The starting design was a nanobody that sat against an FAD-binding FR-type domain-containing protein, meeting it with all three complementarity-determining regions (CDRs) and part of the framework. All structures and binding outcomes described here were computed, and none came from an assay.

Target sequence: MYQIISKETLAPAIHEYEILAPKVAKKAKAGQFVILRVDENGERIPLTIADYNREAGTITIVFAEAGYSTKKLAKLNAGDAVQDFVGPLGVPSHVERFGKVVMVAGGVGVLRFSPSPGI

Starting nanobody: QVQLQESGGGLVQPGGSLRLSCAASGFTDDFDLMYWVRQAPEKGLEWVSTILEEFDLIYYKDSVKGRFTVSRDNAKNTLYLQMNSLKPEDAAQYYCARQVIDFDDPETHDYRGQGTQVTVSS

Computed backbone of the complex, before any changes:
């Protein structure tokens, strides 16, 4: 089980979760993704890793409510948990200074660009 | 024991085509992600294409989109990269890679082949 540490609604139907997943956070790099399932009755969905914190052991995801699985995910709150959270998957990429379209199951997320170099 | 073996590299002229193959053996019937990366001399690894058909995820680096096609033959356990309209900047050692997904183990495991050389010269 992978606990939701914090939840923030960034815009209507767009949410940011910080999820406790130390083994994923240890290896995560920009541009990778995870596969998540809310519970045993849910489908598995790919979500881009928006950020990570190796010291806290957390992964940040940003997703839009687009289909059944993302709407089910959006009903959770801090303190709730998801059943599957596997990664990091994919190849790391450079973060551009412009925003990128983030691939999410059942929809398109908005990548928040963070200036990583130097800090 | 798992193995990935690339083949199909060679020398071509600009505008030419090659089809790379990656034969996989020793892998079980798990979810997996397969992808191509390449490395030109004095450069780092560069991602080229990814396929994870179970989730309808097929995507390409922008510079190869429309010229390269990744595909998979599950009966032969083989990954392909069809490369058309090859350019000098495509010359590199091409590697096939696989991430095995086990939902009972939160870590993924990466495997990479030995590579096959693609040379593009006028």
């Amino acid at each position: 089980m992978y606990q939701i540490i914090s939840k923030e609604t960034l815009a209507p139907a767009i949410h940011e979760y910080e999820i406790l997943a130390p083994k994923v956070a240890k290896k995560a790099k920009a541009g990778q993704f995870v596969i998540l399932r809310v519970d045993e009755n849910g489908e598995r969905i790919p979500l881009t890793i928006a950020d990570y914190n190796r010291e806290a052991g957390t992964i940040t995801i940003v997703f839009a409510e687009a289909g059944y699985s993302t709407k089910k995910l959006a009903k959770l709150n801090a303190g709730d948990a998801v059943q599957d959270f596997v990664g990091p998957l994919g190849v790391p990429s450079h973060v551009e200074r412009f925003g990128k379209v983030v691939m999410v199951a059942g929809g398109v997320g908005v990548l928040r660009f963070s200036p990583s170099p130097g800090i | 024991q798992v193995q990935l073996q690339e083949s199909g590299g060679g020398l071509v002229q600009p505008g030419g085509s090659l089809r790379l193959s990656c034969a996989a053996s020793g892998f079980t019937d798990d979810f997996d992600l397969m992808y191509w990366v390449r490395q030109a001399p004095e450069k780092g690894l560069e991602w080229v294409s990814t396929i994870l058909e179970e989730f309808d995820l097929i995507y390409y680096k922008d510079s190869v989109k429309g010229r390269f096609t990744v595909s998979r033959d599950n009966a032969k356990n083989t990954l392909y990269l069809q490369m058309n309209s090859l350019k000098p900047e495509d010359a590199a050692q091409y590697y096939c890679a696989r991430q095995v997904i086990d939902f009972d183990d939160p870590e993924t495991h990466d495997y990479r082949g030995q590579g096959t050389q693609v040379t593009v010269s006028s």

Residues are numbered sequentially along each chain, not by an antibody scheme. In the binder's CDR3, Phe103 lay against the target's Ile35, Arg44, Asp84 and Val86. Binder residues Gln99, Ile101 and Thr108 gathered around the target's Leu89. From CDR2, Phe55 met the target's Ile35, Arg44 and Pro46. The binder's Leu33 and Leu52 covered the target's Phe33, while its Tyr35 and Trp47 rested on the target's Val91.

## Step 1: Position 59

Carrying phenylalanine in place of Tyr59, the binder formed a predicted interaction about as strong as that of the starting design, which remained the running best. Neither ring made steady contact with the target from this CDR2 position, so the hydroxyl probably contributed little.

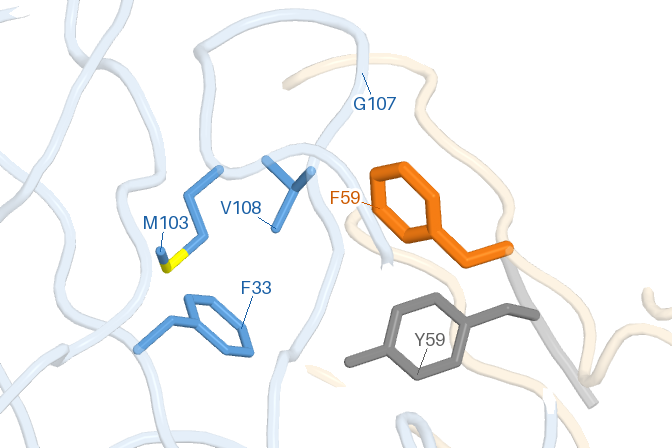
Phenylalanine in place of Tyr59, with the old side chain gray, the new one orange, and target residues Phe33, Met103, Gly107 and Val108 blue. Here and below, any dashes link polar atoms that lie close in one sampled model; the text counts only contacts that most of the models share.

## Step 2: Positions 106 and 107

When valine was put in place of Pro106 and tyrosine in place of Glu107, predicted binding went down. In CDR3, the proline had touched the target's Tyr2 and Lys23, and the glutamate had also met Lys23. The variant could not be placed reliably on the target. Removing a negative charge beside lysine may have hurt, but neither change was tested alone.

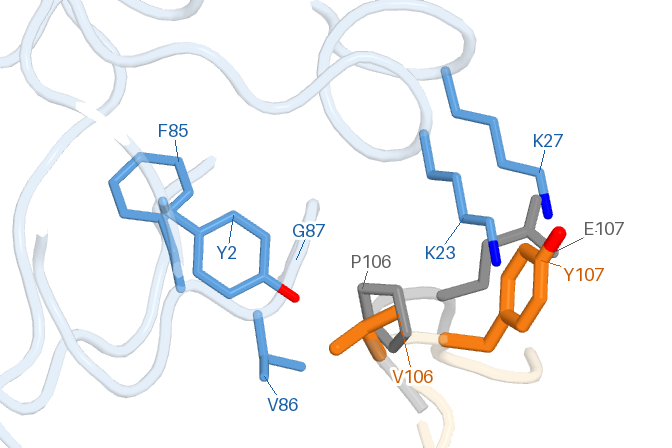
Valine in place of Pro106 and tyrosine in place of Glu107, with target residues including Tyr2, Lys23 and Val86.

## Step 3: Position 33

Tyrosine in place of Leu33 was worth a look, because it hardly moved predicted binding. The larger CDR1 side chain kept contact with the target's Phe33 and reached Gly90, and the pose shifted. Among other adjustments, the binder's Glu54 gained a salt bridge to the target's Arg44, while its Phe103 left the target's Asp84. Gains and losses apparently cancelled, and the change was not kept.

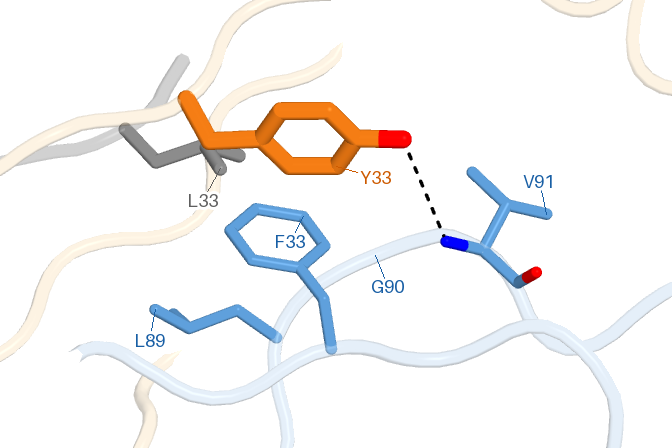
Tyrosine in place of Leu33, with target residues Phe33, Leu89, Gly90 and Val91.

## Step 4: Position 103

With glutamate in place of Phe103, the binder was predicted to hold the target more weakly than the running best did. The ring had covered the target's Ile35, Arg44, Asp84 and Val86, and no dependable pose emerged without it. Although glutamate could in principle pair with that arginine, it probably suited the neighbouring aspartate and nonpolar side chains poorly.

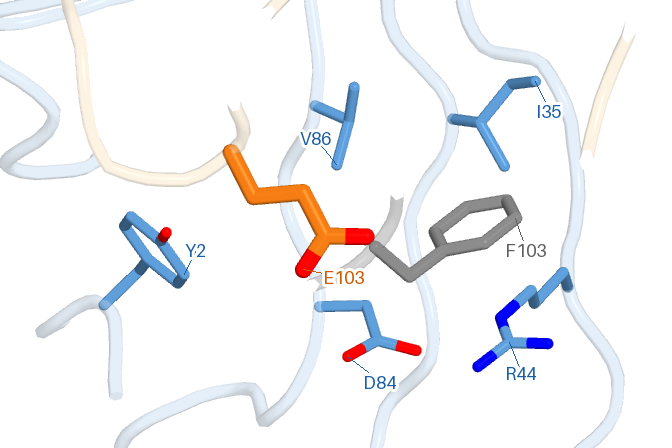
Glutamate in place of Phe103, laid onto the earlier pose, with target residues including Ile35, Arg44, Asp84 and Val86.

## Step 5: Position 108

When leucine was put in place of Thr108, computed binding fell. Threonine had fitted against the target's Gly87 and Leu89 and hydrogen-bonded to the backbone of Pro88. The variant's placement was uncertain, but leucine may have been too long for a site so close to the target's main chain.

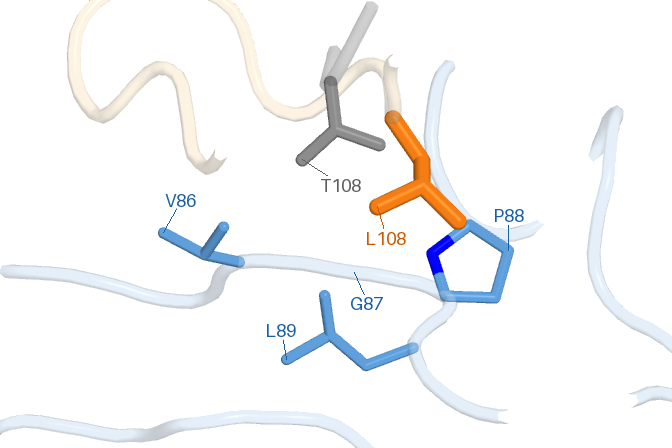
Leucine in place of Thr108, with target residues Val86 to Leu89.

## Step 6: Positions 35 and 103

Phenylalanine in place of Tyr35, together with asparagine in place of Phe103, merited attention because it impaired predicted binding. The binder's Tyr35 had touched the target's Val91, and its Phe103 had covered the patch around the target's Ile35. No trustworthy pose resulted. Losing the CDR3 ring was a plausible cause, given step 4, though the two effects could not be separated.

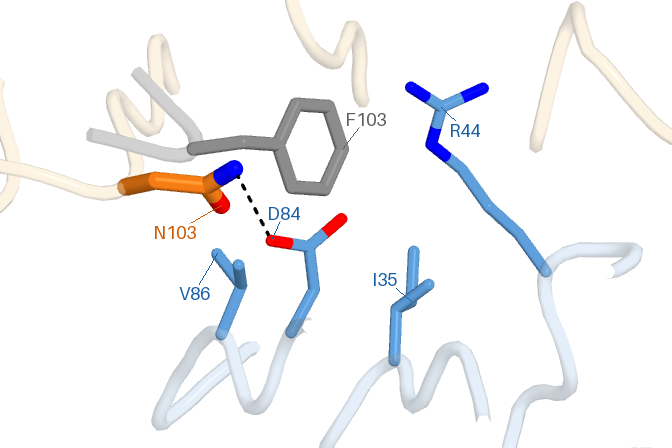
Asparagine in place of Phe103, with target residues Ile35, Arg44, Asp84 and Val86.

## Step 7: Position 104

Carrying glutamate in place of Asp104, the binder roughly matched the running best in predicted strength. The change preserved the charge, and neither CDR3 side chain engaged the target consistently. The starting design was still the running best.

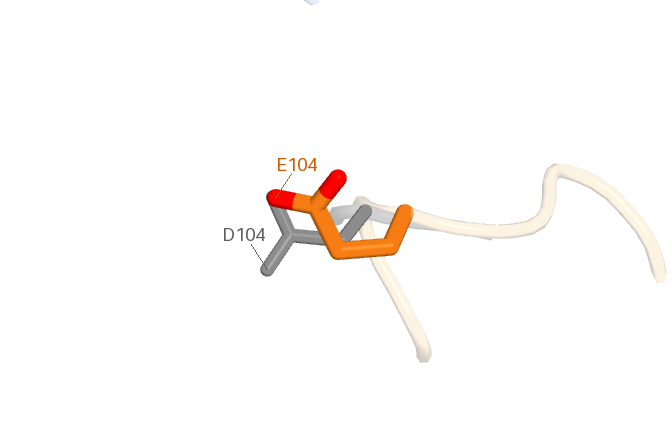
Glutamate in place of Asp104, with no target residue near enough to be drawn.

## Step 8: Positions 33 and 108

When valines were put in place of both Leu33 and Thr108, predicted binding rose sharply, and this variant became the running best. In a shifted pose, the binder's Val33 touched the target's Phe33 and Leu89. Its Val108 still met the target's Gly87 and Leu89, though without threonine's hydrogen bond, and its Glu107 lost contact with the target's Lys23.

Valine has nearly the shape of threonine, so it may have offered a nonpolar surface at position 108 without the length of leucine. The smaller residue at position 33 may also have eased the fit. The gain could be credited only to the pair.

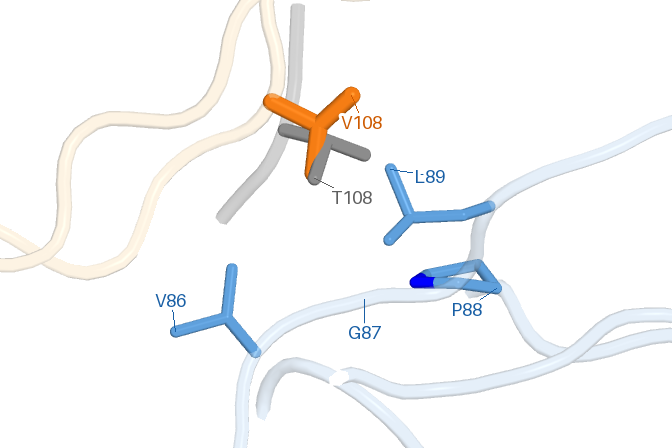
Valine in place of Thr108, with target residues Val86 to Leu89.

## Step 9: Position 31

Glutamine in place of Phe31 was instructive, because it weakened predicted binding. In the running best, this CDR1 ring lay against the target's Ile35, whereas glutamine only grazed the target's Arg44. A useful nonpolar contact had probably been given up for little return, and phenylalanine stayed.

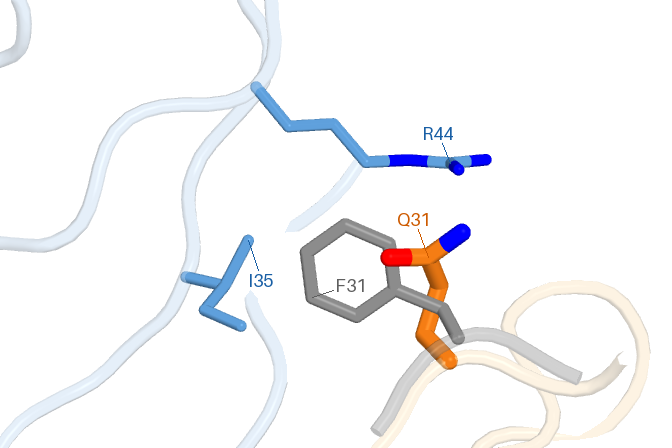
Glutamine in place of Phe31, with target residues Ile35 and Arg44.

## Step 10: Position 99

With leucine in place of Gln99, the modelled interaction was far weaker than that of the running best. Glutamine had both leaned on the target's Leu89 and hydrogen-bonded to the backbone of Gly90. Leucine's side chain cannot make that bond, which may explain why the variant had no well-defined pose.

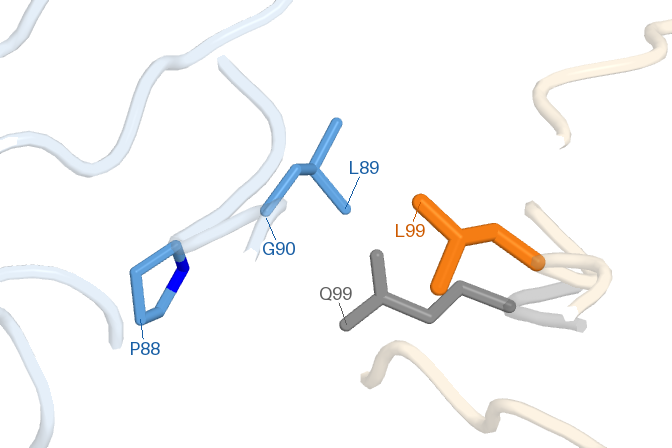
Leucine in place of Gln99, with target residues Pro88, Leu89 and Gly90.

## Step 11: Position 106

When glycine was put in place of Pro106, predicted binding went up, and the change was carried forward. Proline by now only brushed the target's Tyr2 and Val86, as did glycine. The difference appeared next door, where the binder's Glu107 gained a salt bridge to the target's Lys23. Removing proline's constraint on the backbone may have let the loop bring these charges together.

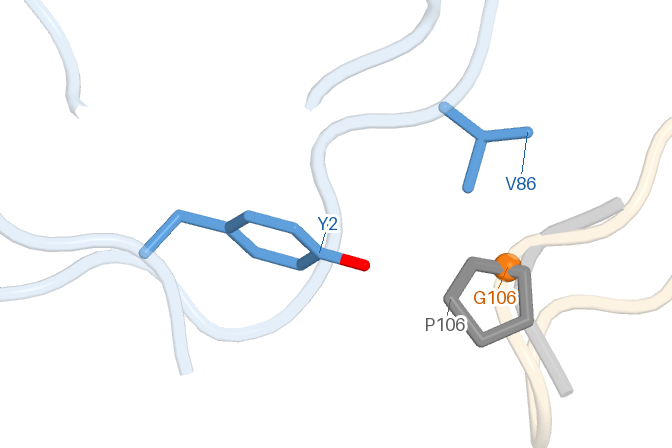
Glycine in place of Pro106, with target residues Tyr2 and Val86.

## Step 12: Positions 33 and 101

Tryptophan in place of Val33, with valine in place of Ile101, deserved a look because it greatly impaired predicted binding. Tryptophan reached beyond the target's Phe33 to Gly90 and His94, while valine kept isoleucine's contacts with the target's Val86 and Leu89. The pose shifted, and although new contacts formed, the binder's Phe55 left the target's Ile45 and the salt bridge to the target's Lys23 broke. The bulky indole may have displaced the binder, but its effect was not isolated. Neither change was kept.

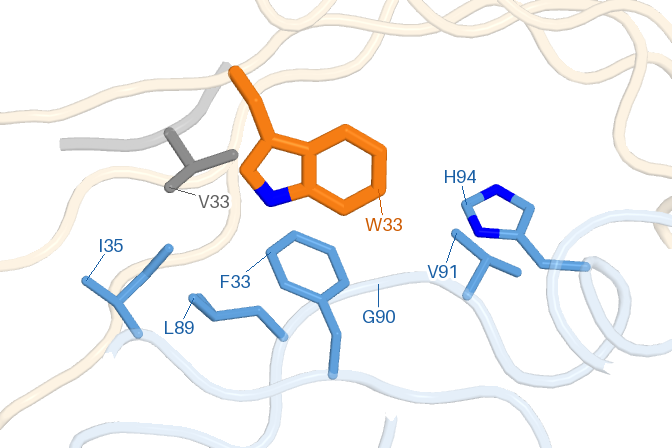
Tryptophan in place of Val33, with target residues including Phe33, Gly90 and His94.

## Step 13: Position 106

Carrying methionine in place of Gly106, the binder formed a stronger predicted interaction and became the new running best. Where glycine had scarcely reached the target, methionine settled against the target's Tyr2, Asp84 and Val86. Its flexible, largely nonpolar chain probably filled vacant space beside the binder's Phe103.

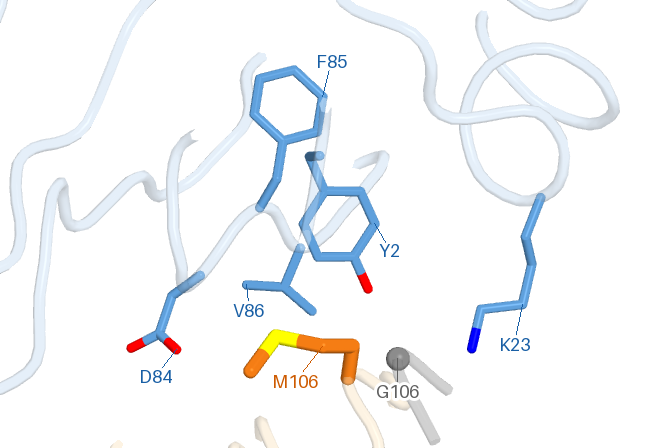
Methionine in place of Gly106, with target residues including Tyr2, Asp84 and Val86.

## Step 14: Position 106

When histidine was put in place of Met106, computed binding went down, so methionine stayed. Histidine touched the same target residues and added hydrogen bonds to Tyr2 and Asp84, so the contacts alone did not explain the loss. Those bonds may not have repaid the cost of stripping water from a polar ring.

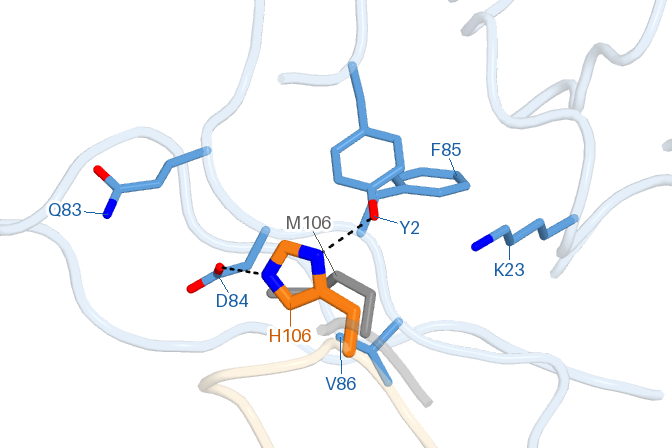
Histidine in place of Met106, with target residues including Tyr2, Asp84 and Val86.

## Step 15: Position 56

Glycine in place of Asp56 was worth noting, because it left predicted binding about level. This CDR2 position had no lasting contact with the target before or after, and the running best was unchanged.

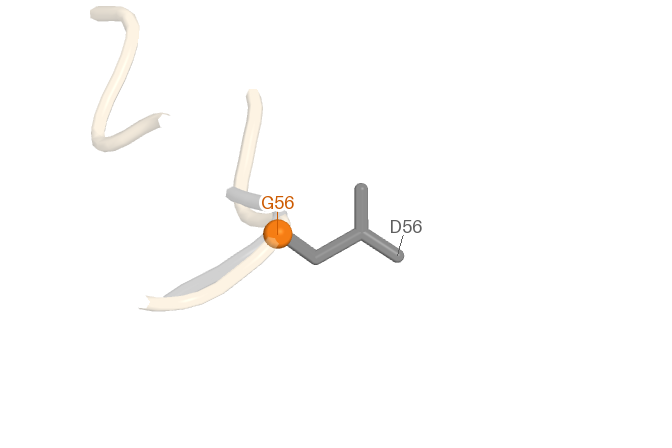
Glycine in place of Asp56, with no target residue near enough to be drawn.

## Step 16: Position 103

With isoleucine in place of Phe103, the predicted interaction was far weaker than that of the running best. Of the patch the ring had covered, isoleucine only skimmed the target's Arg44. The pose shifted, and the binder's Met106 lost the target's Tyr2. Nonpolar character alone seemed insufficient without the ring's reach and flat face.

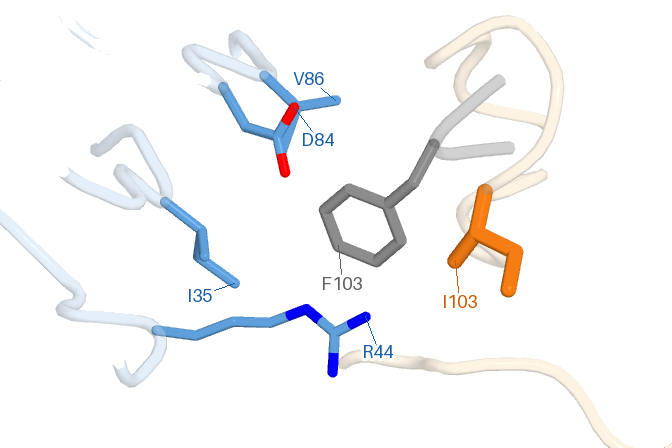
Isoleucine in place of Phe103, with target residues Ile35, Arg44, Asp84 and Val86.

## Step 17: Position 103

When aspartate was put in place of Phe103, predicted binding fell steeply. The short, charged side chain held none of the ring's contacts and may have been repelled by the target's Asp84. The binder shifted, gaining a salt bridge from Glu54 to the target's Arg44 but losing contacts with the target's Tyr2, Lys23 and Ile45.

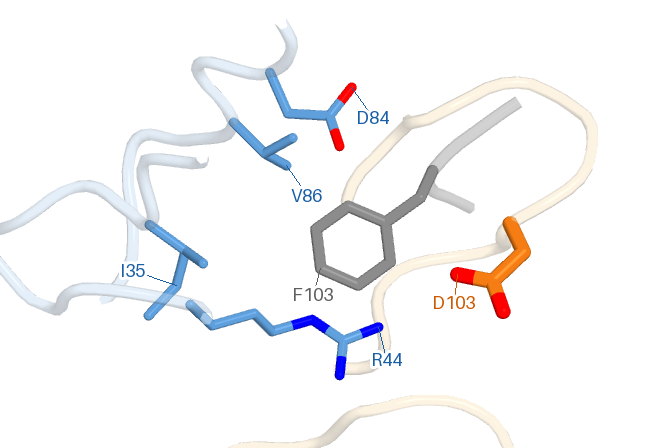
Aspartate in place of Phe103, with target residues Ile35, Arg44, Asp84 and Val86.

## The final design

The best design overall came from step 13, with valines in place of Leu33 and Thr108 and methionine in place of Pro106. It was predicted to bind far better than the starting design, through a confidently modelled interface.

Final nanobody: QVQLQESGGGLVQPGGSLRLSCAASGFTDDFDVMYWVRQAPEKGLEWVSTILEEFDLIYYKDSVKGRFTVSRDNAKNTLYLQMNSLKPEDAAQYYCARQVIDFDDMEVHDYRGQGTQVTVSS

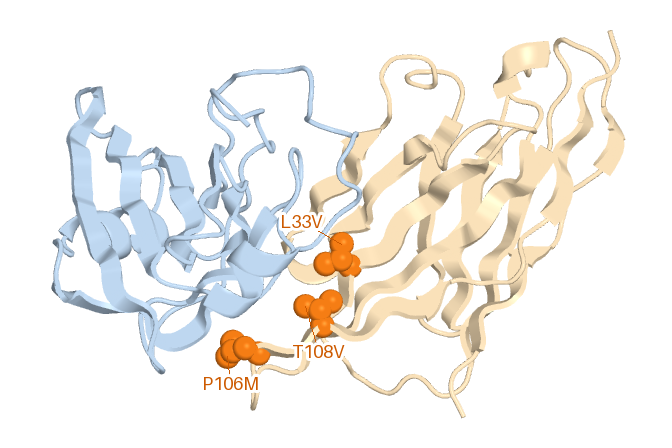
The final complex, with the target pale blue, the binder pale orange, and side chains that differ from the start as orange spheres.

The predictions favored a largely nonpolar interface supported by well-placed polar groups. In CDR3, they favored phenylalanine at position 103 over the target's Ile35 and Val86, glutamine at 99 for the backbone of the target's Gly90, and methionine at 106 against the target's Tyr2, with glutamate at 107 near the target's Lys23. They also favored compact valines at binder positions 33 and 108, taken together, and phenylalanine at 31. The changes at binder positions 56, 59 and 104 made little difference.

By the same predictions, a design should avoid replacing the binder's Phe103 or Gln99, putting leucine at 108, and probably putting tryptophan at 33. Extra polar contacts were no guarantee of progress, since neither the hydrogen bonds from histidine at 106 nor the salt bridge to the target's Arg44 accompanied a predicted gain. This target appeared above all to reward side chains whose size and shape fitted its surface.